User: The target is replication restart protein PriB: MVTTNRLVLSGTVCKTPVRKVSPSGIPHCQFVLEHRSTQQEAGFSRQTWCRMPIVVSGQQSQALTHSITVGSQLTVEGFISCHQGRNGLNKLVLHAEQIEFIDSGD

The starting nanobody, numbered sequentially along its chain, is: EVQLVESGGGVVQPGGSLRLSCAASGFTISSYHMYWYRQAAGIERELIASISVFGSIYYVDSVKGRFTISRDNSENTMYLQMNSLRAEDTGLYYCAAIPPRRVSLSDIKIYWGQGTLVTVSS

Predicted structure:
């Protein structure tokens, strides 16, 4: 049975992280990662971009999330899931399992 | 080996000031996320301030405007300047470090100092 669900995305945090505690007492930190890159597809260059909602869940993870601000450059790895958003429309969320802070250099 | 040693705690009157130091060895302080926590008796340890590897600073609401976090990379030391101290600031103050490289959120390793005691009493 296939169980793989893994996404790796690099980008810049473009919205101030929002912190919430679920009814079960689990803390969450939610932010948005903006990705922009040029990719090769079918022999041609394609400019790509997206804004991916990220959630970091669990008490142990919350200390690290205080180091995440707008402008932070990150690589986030985890699994994706759709969540029912406003008006019943689904939105895709990346549930973080690993985070790397990227030194921008310049 | 990573080590953190806090100093500068003591007894001070309400309204007074203290400056805490966190001396780091075994790593360069500017390459880790750095944190100050405090723990009052009978209460869980709480995060009060942090400075990221890129210099972004966070304060919990109860200390904003009174406490200032900073670091001196040449001394490999982080500081917490605490002003306008109140009785509720009494507690054991810890510094902590988290490496910024590939961090597994299910198994975060936090390096802790042993703490320095701050007592605010009249």
């Amino acid at each position: 049975m296939v169980t793989t669900n893994r996404l790796v995305l690099s980008g810049t945090v473009c919205k101030t992280p929002v912190r919430k505690v679920s009814p079960s007492g689990i803390p969450h930190c939610q932010f948005v990662l903006e990705h922009r890159s040029t990719q090769q597809e079918a022999g041609f260059s394609r400019q790509t971009w997206c804004r991916m909602p990220i959630v970091v869940s669990g008490q142990q993870s919350q200390a690290l999330t205080h180091s995440i601000t707008v402008g932070s450059q990150l690589t986030v790895e985890g699994f994706i899931s759709c969540h029912q958003g406003r008006n019943g429309l689904n939105k895709l969320v990346l549930h973080a399992e690993q985070i790397e802070f990227i030194d921008s250099g310049d | 080996e990573v080590q953190l040693v806090e100093s500068g705690g003591g007894v001070v009157q309400p309204g007074g000031s203290l400056r805490l130091s966190c001396a780091a060895s075994g790593f360069t302080i500017s390459s880790y996320h750095m944190y100050w926590y405090r723990q009052a008796a009978g209460i869980e340890r709480e995060l009060i301030a942090s400075i990221s590897v890129f210099g972004s600073i966070y304060y919990v609401d109860s200390v904003k405007g009174r406490f200032t976090i900073s670091r001196d990379n040449s001394e490999n030391t982080m500081y917490l300047q605490m002003n306008s101290l109140r009785a509720e600031d009494t507690g054991l103050y810890y510094c902590a470090a988290i490496p910024p490289r590939r961090v597994s959120l299910s198994d975060i390793k936090i390096y802790w100092g042993q703490g320095t005691l701050v007592t605010v009493s009249s």

All structures and binding changes here are computed predictions for each variant, not measurements.

Does V53I/V103I improve binding to the target?

Expert: Yes, predicted binding improves greatly, and this candidate becomes the template. In CDR3, binder I103 keeps valine's contact with target L64 and its backbone hydrogen bond to target I99, and also reaches target F101. In CDR2, I53 grazes that same ring, where valine had no steady contact. The longer side chains may cover this hydrophobic patch better, though neither change can be credited alone.

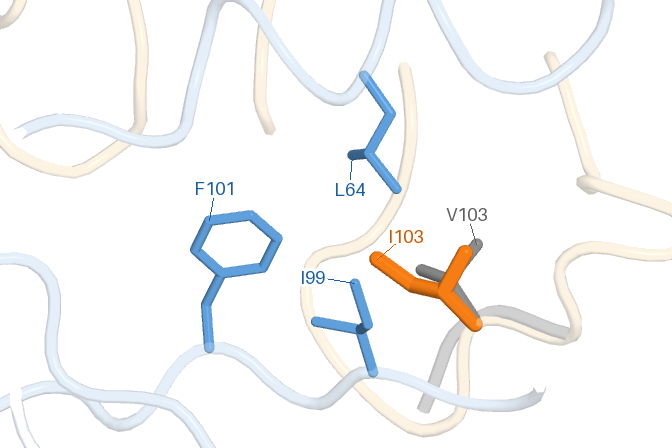
V103I beside target L64, I99 and F101, with the old side chain gray, the new one orange and target residues blue. Here and below, any dashes link polar atoms that lie close in one sampled model; the text counts only contacts that most of the models share.

User: Would you keep the F54G/P100A variant or drop it?

Expert: Drop it; predicted binding suffers. Binder F54 lies against target F101 and I102, and glycine gives up both contacts. Binder P100 touches target F101 and shares a backbone hydrogen bond with it, whereas alanine only brushes it. Either change could be responsible.

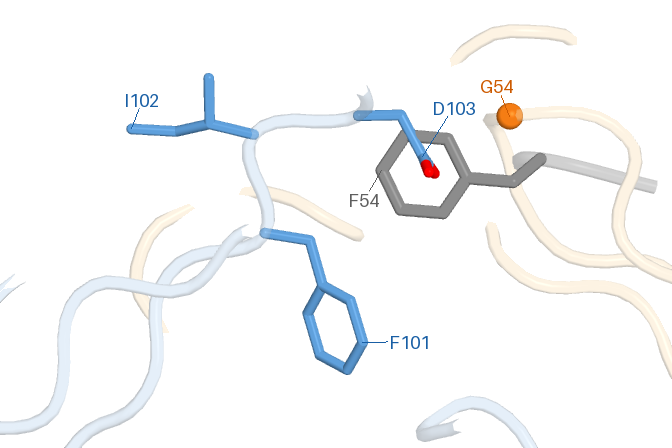
F54G with target F101, I102 and D103.

User: Would S52L/Y58H be a step backward for this binder?

Expert: Yes, modelled binding worsens sharply. In the template's CDR2, S52 and Y58 rest on the target's helical residues S67 and H66, respectively. The candidate has no reliably predicted placement on PriB, so contacts cannot show which change causes the trouble.

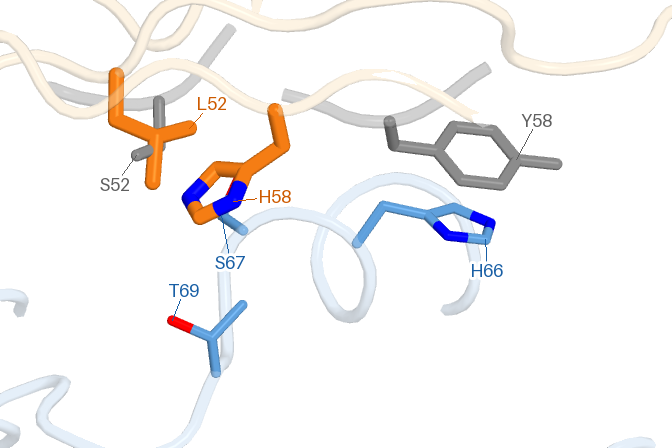
S52L/Y58H with target H66, S67 and T69.

User: Does H33Y/S56H/P100V improve binding?

Expert: No, it is predicted to make binding much worse. The template's H33 touches target S67 and F101, its S56 hydrogen-bonds to target T69, and its P100 pairs with the backbone of target F101. Altering all three loops may spoil the fit, but the new complex is too uncertain to inspect.

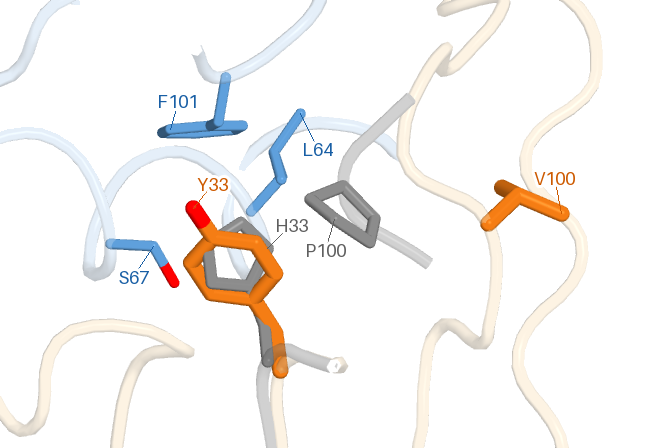
H33Y/P100V with target L64, S67 and F101.

User: Would you keep S56D/I103Y or drop it?

Expert: Drop it; expected binding suffers badly, and no dependable arrangement emerges. Aspartate puts a charge where binder S56 bonds to target T69, and tyrosine puts a large ring where binder I103 fits against target L64 and F101. Either could plausibly disrupt the interface.

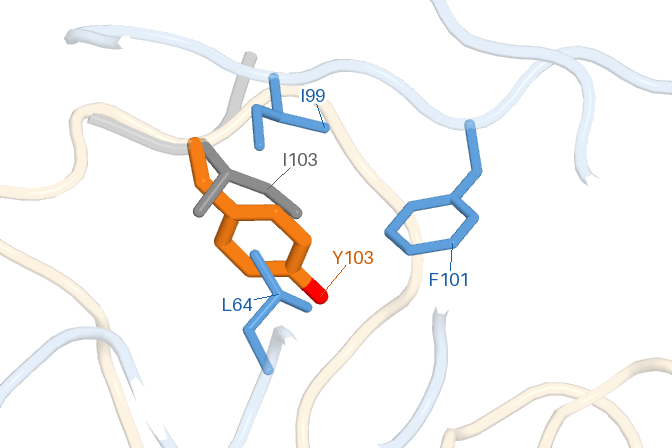
I103Y with target L64, I99 and F101.

User: Would H33L be a step backward?

Expert: No, it is a predicted step forward and joins the template. Histidine at this CDR1 position touches target S67 and F101, while leucine here touches just F101. Binder I53 settles against that ring too and binder F54 reaches target Q73, although binder Y35 loses target A63. A nonpolar, aliphatic side chain seems to suit the neighboring phenyl ring better than polar histidine.

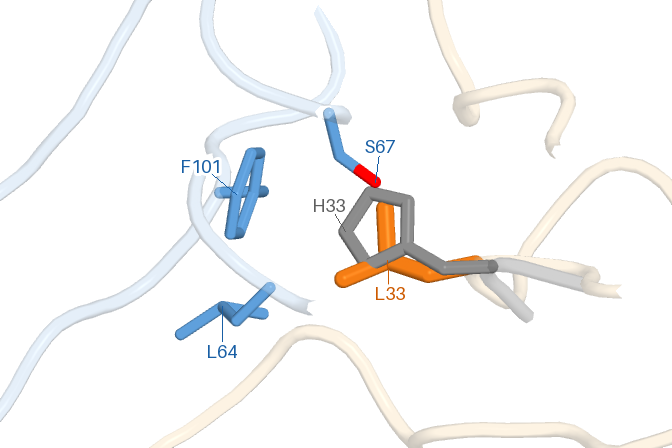
H33L with target L64, S67 and F101.

User: Does P100A alone improve binding?

Expert: No, computed binding gets much worse. Alanine preserves the backbone hydrogen bond to target F101, but contacts shift elsewhere: binder L47, S52 and S56 lose packing against target A63, S67 and T69, while binder Y35, F54 and I103 gain some. That exchange does not clearly explain the loss. Proline restricts backbone motion, so it may help hold CDR3 in shape.

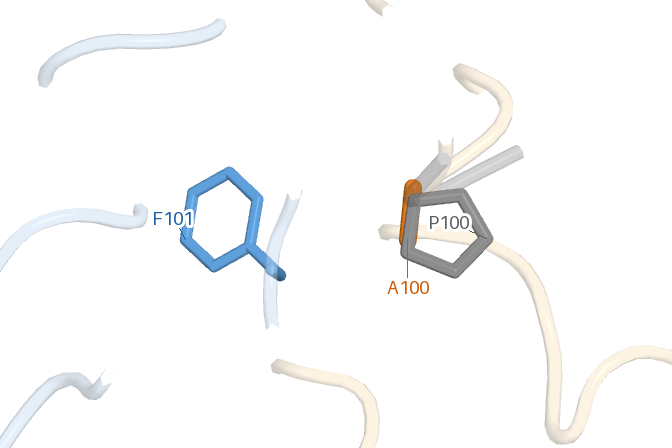
P100A with target F101.

User: Would you keep S30R/P100A/R101K or drop it?

Expert: Drop it; predicted binding falls steeply. Binder S30 has no steady contact, and arginine only skims target D103 and D106. Binder K101 still touches target E100 but lacks arginine's salt bridge. Binder A100 retains its backbone bond, yet P100A is costly alone and could account for the decline.

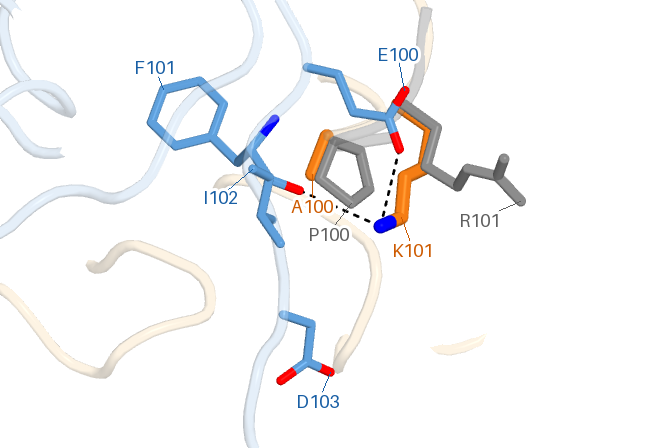
P100A/R101K with target E100, F101, I102 and D103.

User: Would S30R/S56A/P100A be a step backward?

Expert: Yes, modelled binding worsens greatly. Binder R30 gains a salt bridge to target D103, and binder A100 stays bonded to target F101. Binder A56 still touches target T69 but has no hydroxyl to hydrogen-bond with it. Any cost of that lost bond is entangled with the removal of proline.

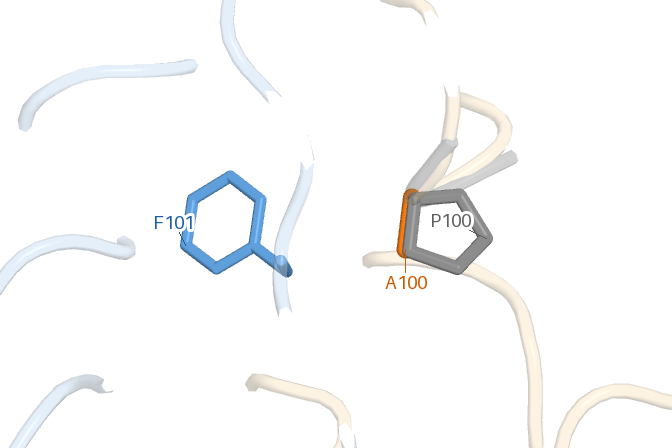
P100A beside target F101.

User: Does S30R/F54G/P100A improve binding?

Expert: No, it makes predicted binding worse. Binder R30 forms salt bridges with target D103 and D106, and binder A100 keeps its backbone bond, but glycine abandons the contacts binder F54 makes with target S72, Q73, F101 and I102. The decline is milder than with P100A alone, so the missing ring cannot simply be blamed.

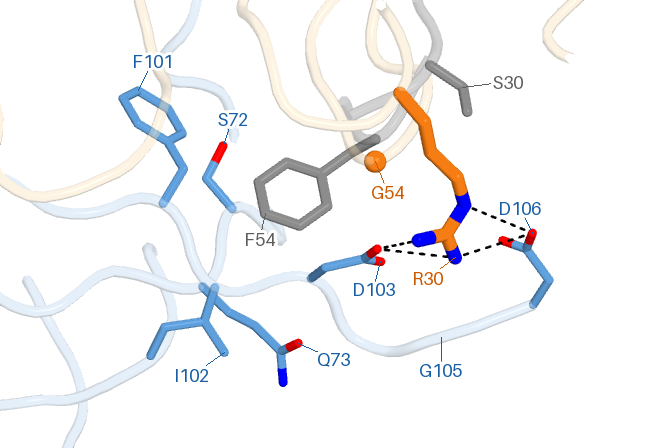
S30R/F54G with target S72, Q73, F101, I102, D103 and D106.

User: Would you keep R101K by itself or drop it?

Expert: Either way; expected binding hardly shifts, and the template stays as it is. Lysine in CDR3 lies against target E100 as arginine does, but without the salt bridge. That charge pair apparently contributes little.

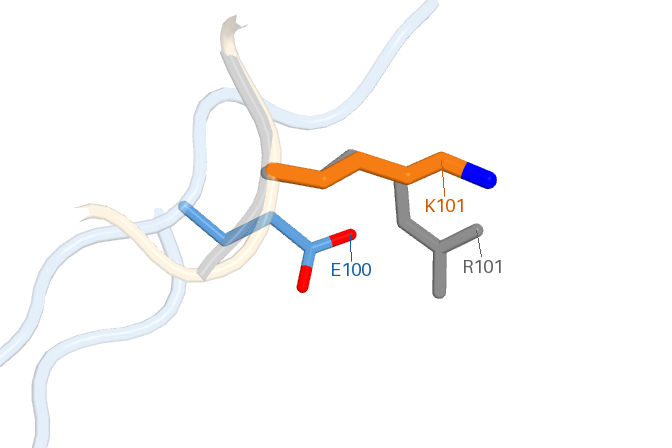
R101K with target E100.

User: Would S30R/P100A be a step backward?

Expert: Yes, a large one in predicted binding. Binder R30 gains the salt bridge to target D103 and binder A100 keeps the backbone bond to target F101, but binder S52 slips off target S67, as with P100A alone. The added charge pair does not appear to compensate for losing proline.

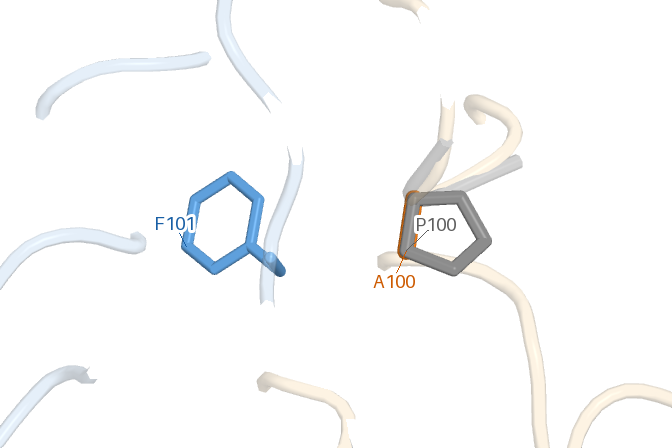
P100A next to target F101.

User: Does S52N/P100A improve binding?

Expert: No, it is predicted to be roughly neutral, so the template stands. Binder N52 keeps serine's contact with target S67 and adds a hydrogen bond to its backbone, while binder A100 remains paired with target F101. Since P100A alone is so costly, asparagine appears to compensate, perhaps because its amide anchors CDR2 to the target helix.

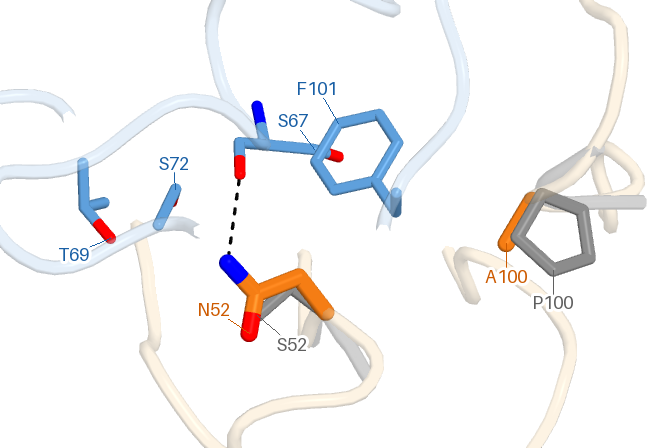
S52N/P100A with target S67, T69, S72 and F101.

User: Would you keep S30R/S52N/R101K or drop it?

Expert: Keep it; modelled binding improves, and all three changes enter the template. Binder R30 gains the salt bridge to target D103, binder N52 bonds to the backbone of target S67, and binder K101 touches target E100 without a salt bridge. Binder I53 and I103 also pick up packing against target D103 and I99, respectively. S52N is a plausible contributor given its apparent rescue of P100A, but this candidate does not isolate it.

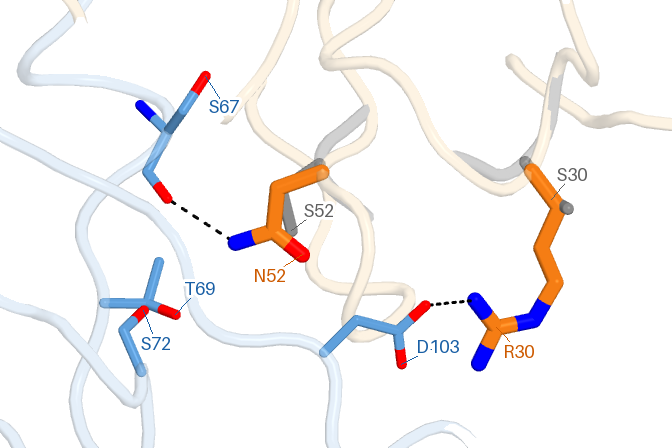
S30R/S52N with target S67, T69, S72 and D103.

User: Would L33N/I108P be a step backward?

Expert: Yes, computed binding worsens sharply. Binder N33 touches target S67 and F101, as leucine does in this template, but sets a polar amide against the ring. In CDR3, P108 touches target Q60 in place of isoleucine's contacts with target S61 and L64. Both changes may leave hydrophobic surface less well covered.

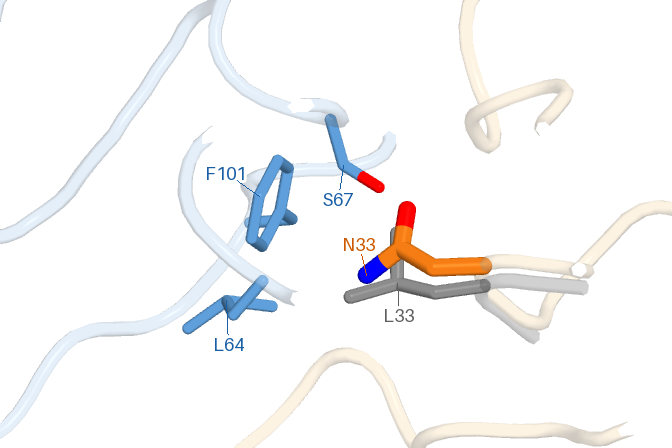
L33N with target L64, S67 and F101.

User: Does K101N/L105Y/S106H improve binding?

Expert: No, predicted binding is far worse. Binder N101 still touches target E100. Binder Y105 keeps leucine's contacts with target V56, A96 and E97, but trades target I99 for S61 and L64. The backbone hydrogen bonds from binder positions 105 and 106 to target Q60 both vanish. Tyrosine's bulk may displace the loop, though the other changes could share the blame.

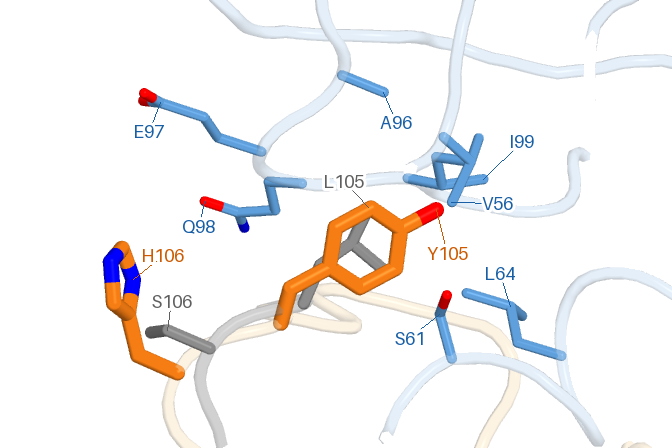
L105Y/S106H with target V56, S61, L64, A96, E97 and I99.

User: Would you keep R30H/S50K/S106H or drop it?

Expert: Drop it; expected binding suffers heavily. In the template, R30 pairs with target D103, S106 bonds to target Q60, and S50 just grazes target H66 and S67. A long, charged lysine might crowd that helix, but the candidate cannot be placed reliably enough to tell.

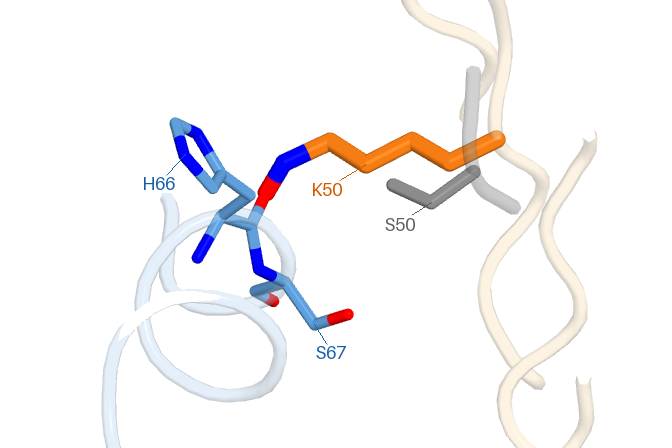
S50K with target H66 and S67.

User: Would S31G/D107N be a step backward?

Expert: No, the prediction is more like standing still, and the template is unchanged. Binder S31 only brushes target D103, as binder D107 does target Q60. Neither replacement makes a steady contact, which suggests those glancing touches matter little.

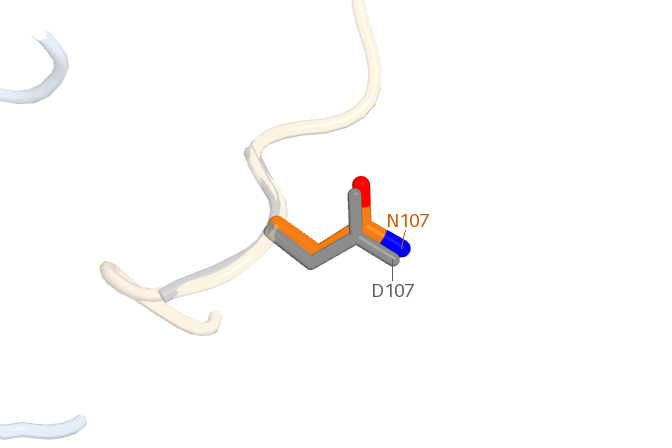
D107N, with no target residue near enough to be drawn.

User: Does F54M improve binding?

Expert: No, it is roughly neutral for modelled binding, so phenylalanine stays. Binder F54 rests against target S72, Q73 and I102, while methionine lies against target G71 and S72. An aromatic ring therefore seems unnecessary here.

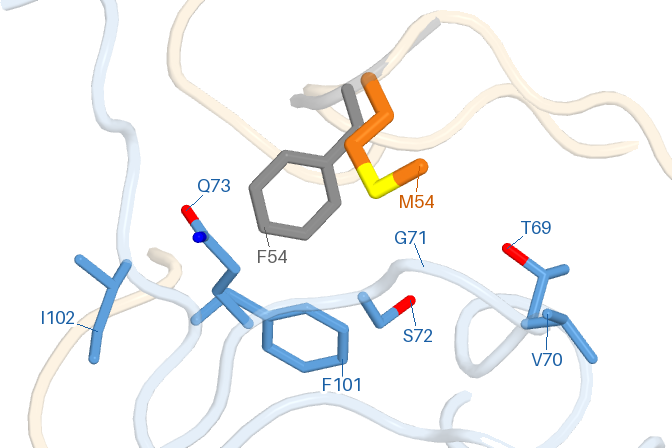
F54M with target G71, S72, Q73 and I102.

User: Which design comes out best overall?

Expert: The template carrying S30R/H33L/S52N/V53I/R101K/V103I, which is predicted to bind far better than the starting nanobody and has a confidently modelled interface.

Its sequence is: EVQLVESGGGVVQPGGSLRLSCAASGFTIRSYLMYWYRQAAGIERELIASINIFGSIYYVDSVKGRFTISRDNSENTMYLQMNSLRAEDTGLYYCAAIPPKRISLSDIKIYWGQGTLVTVSS

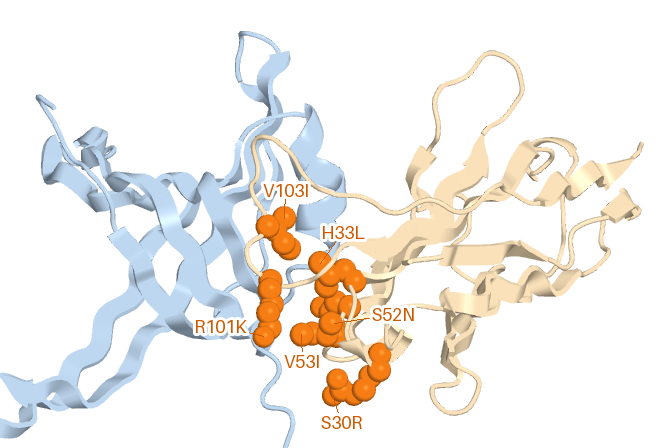
The whole final complex, with the target pale blue, the binder pale orange and side chains that differ from the start as orange spheres.

User: What does this target want from a binder?

Expert: The predictions favor a CDR3 that pairs with a target strand, backbone to backbone: binder P100, I103 and L105 bond to target F101, I99 and E97, respectively. Around that pairing they favor aliphatic side chains. Binder L33, I53 and I103 surround target F101, while binder I103, L105 and I108 together cover target V56, L64 and I99.

Along the target helix and the adjoining loop, the favored design offers neutral hydrogen-bonding groups, with binder Y35 and N52 engaging target S67 and binder S56 engaging target T69. Binder L47 and Y58 rest on target H66. Salt bridges seem less decisive: binder R30 pairs with target D103 but has no isolated benefit, and binder position 101 accepts arginine or lysine. Binder position 54 likewise takes phenylalanine or methionine.

The clearest thing to avoid is replacing binder P100 with alanine, which breaks even only alongside S52N. More tentatively, because these changes come in combinations, the predictions disfavor tyrosine at binder positions 33, 103 and 105, asparagine at 33, lysine at 50, leucine at 52, histidine at 58 or 106, proline at 108, and replacing the serine at 56.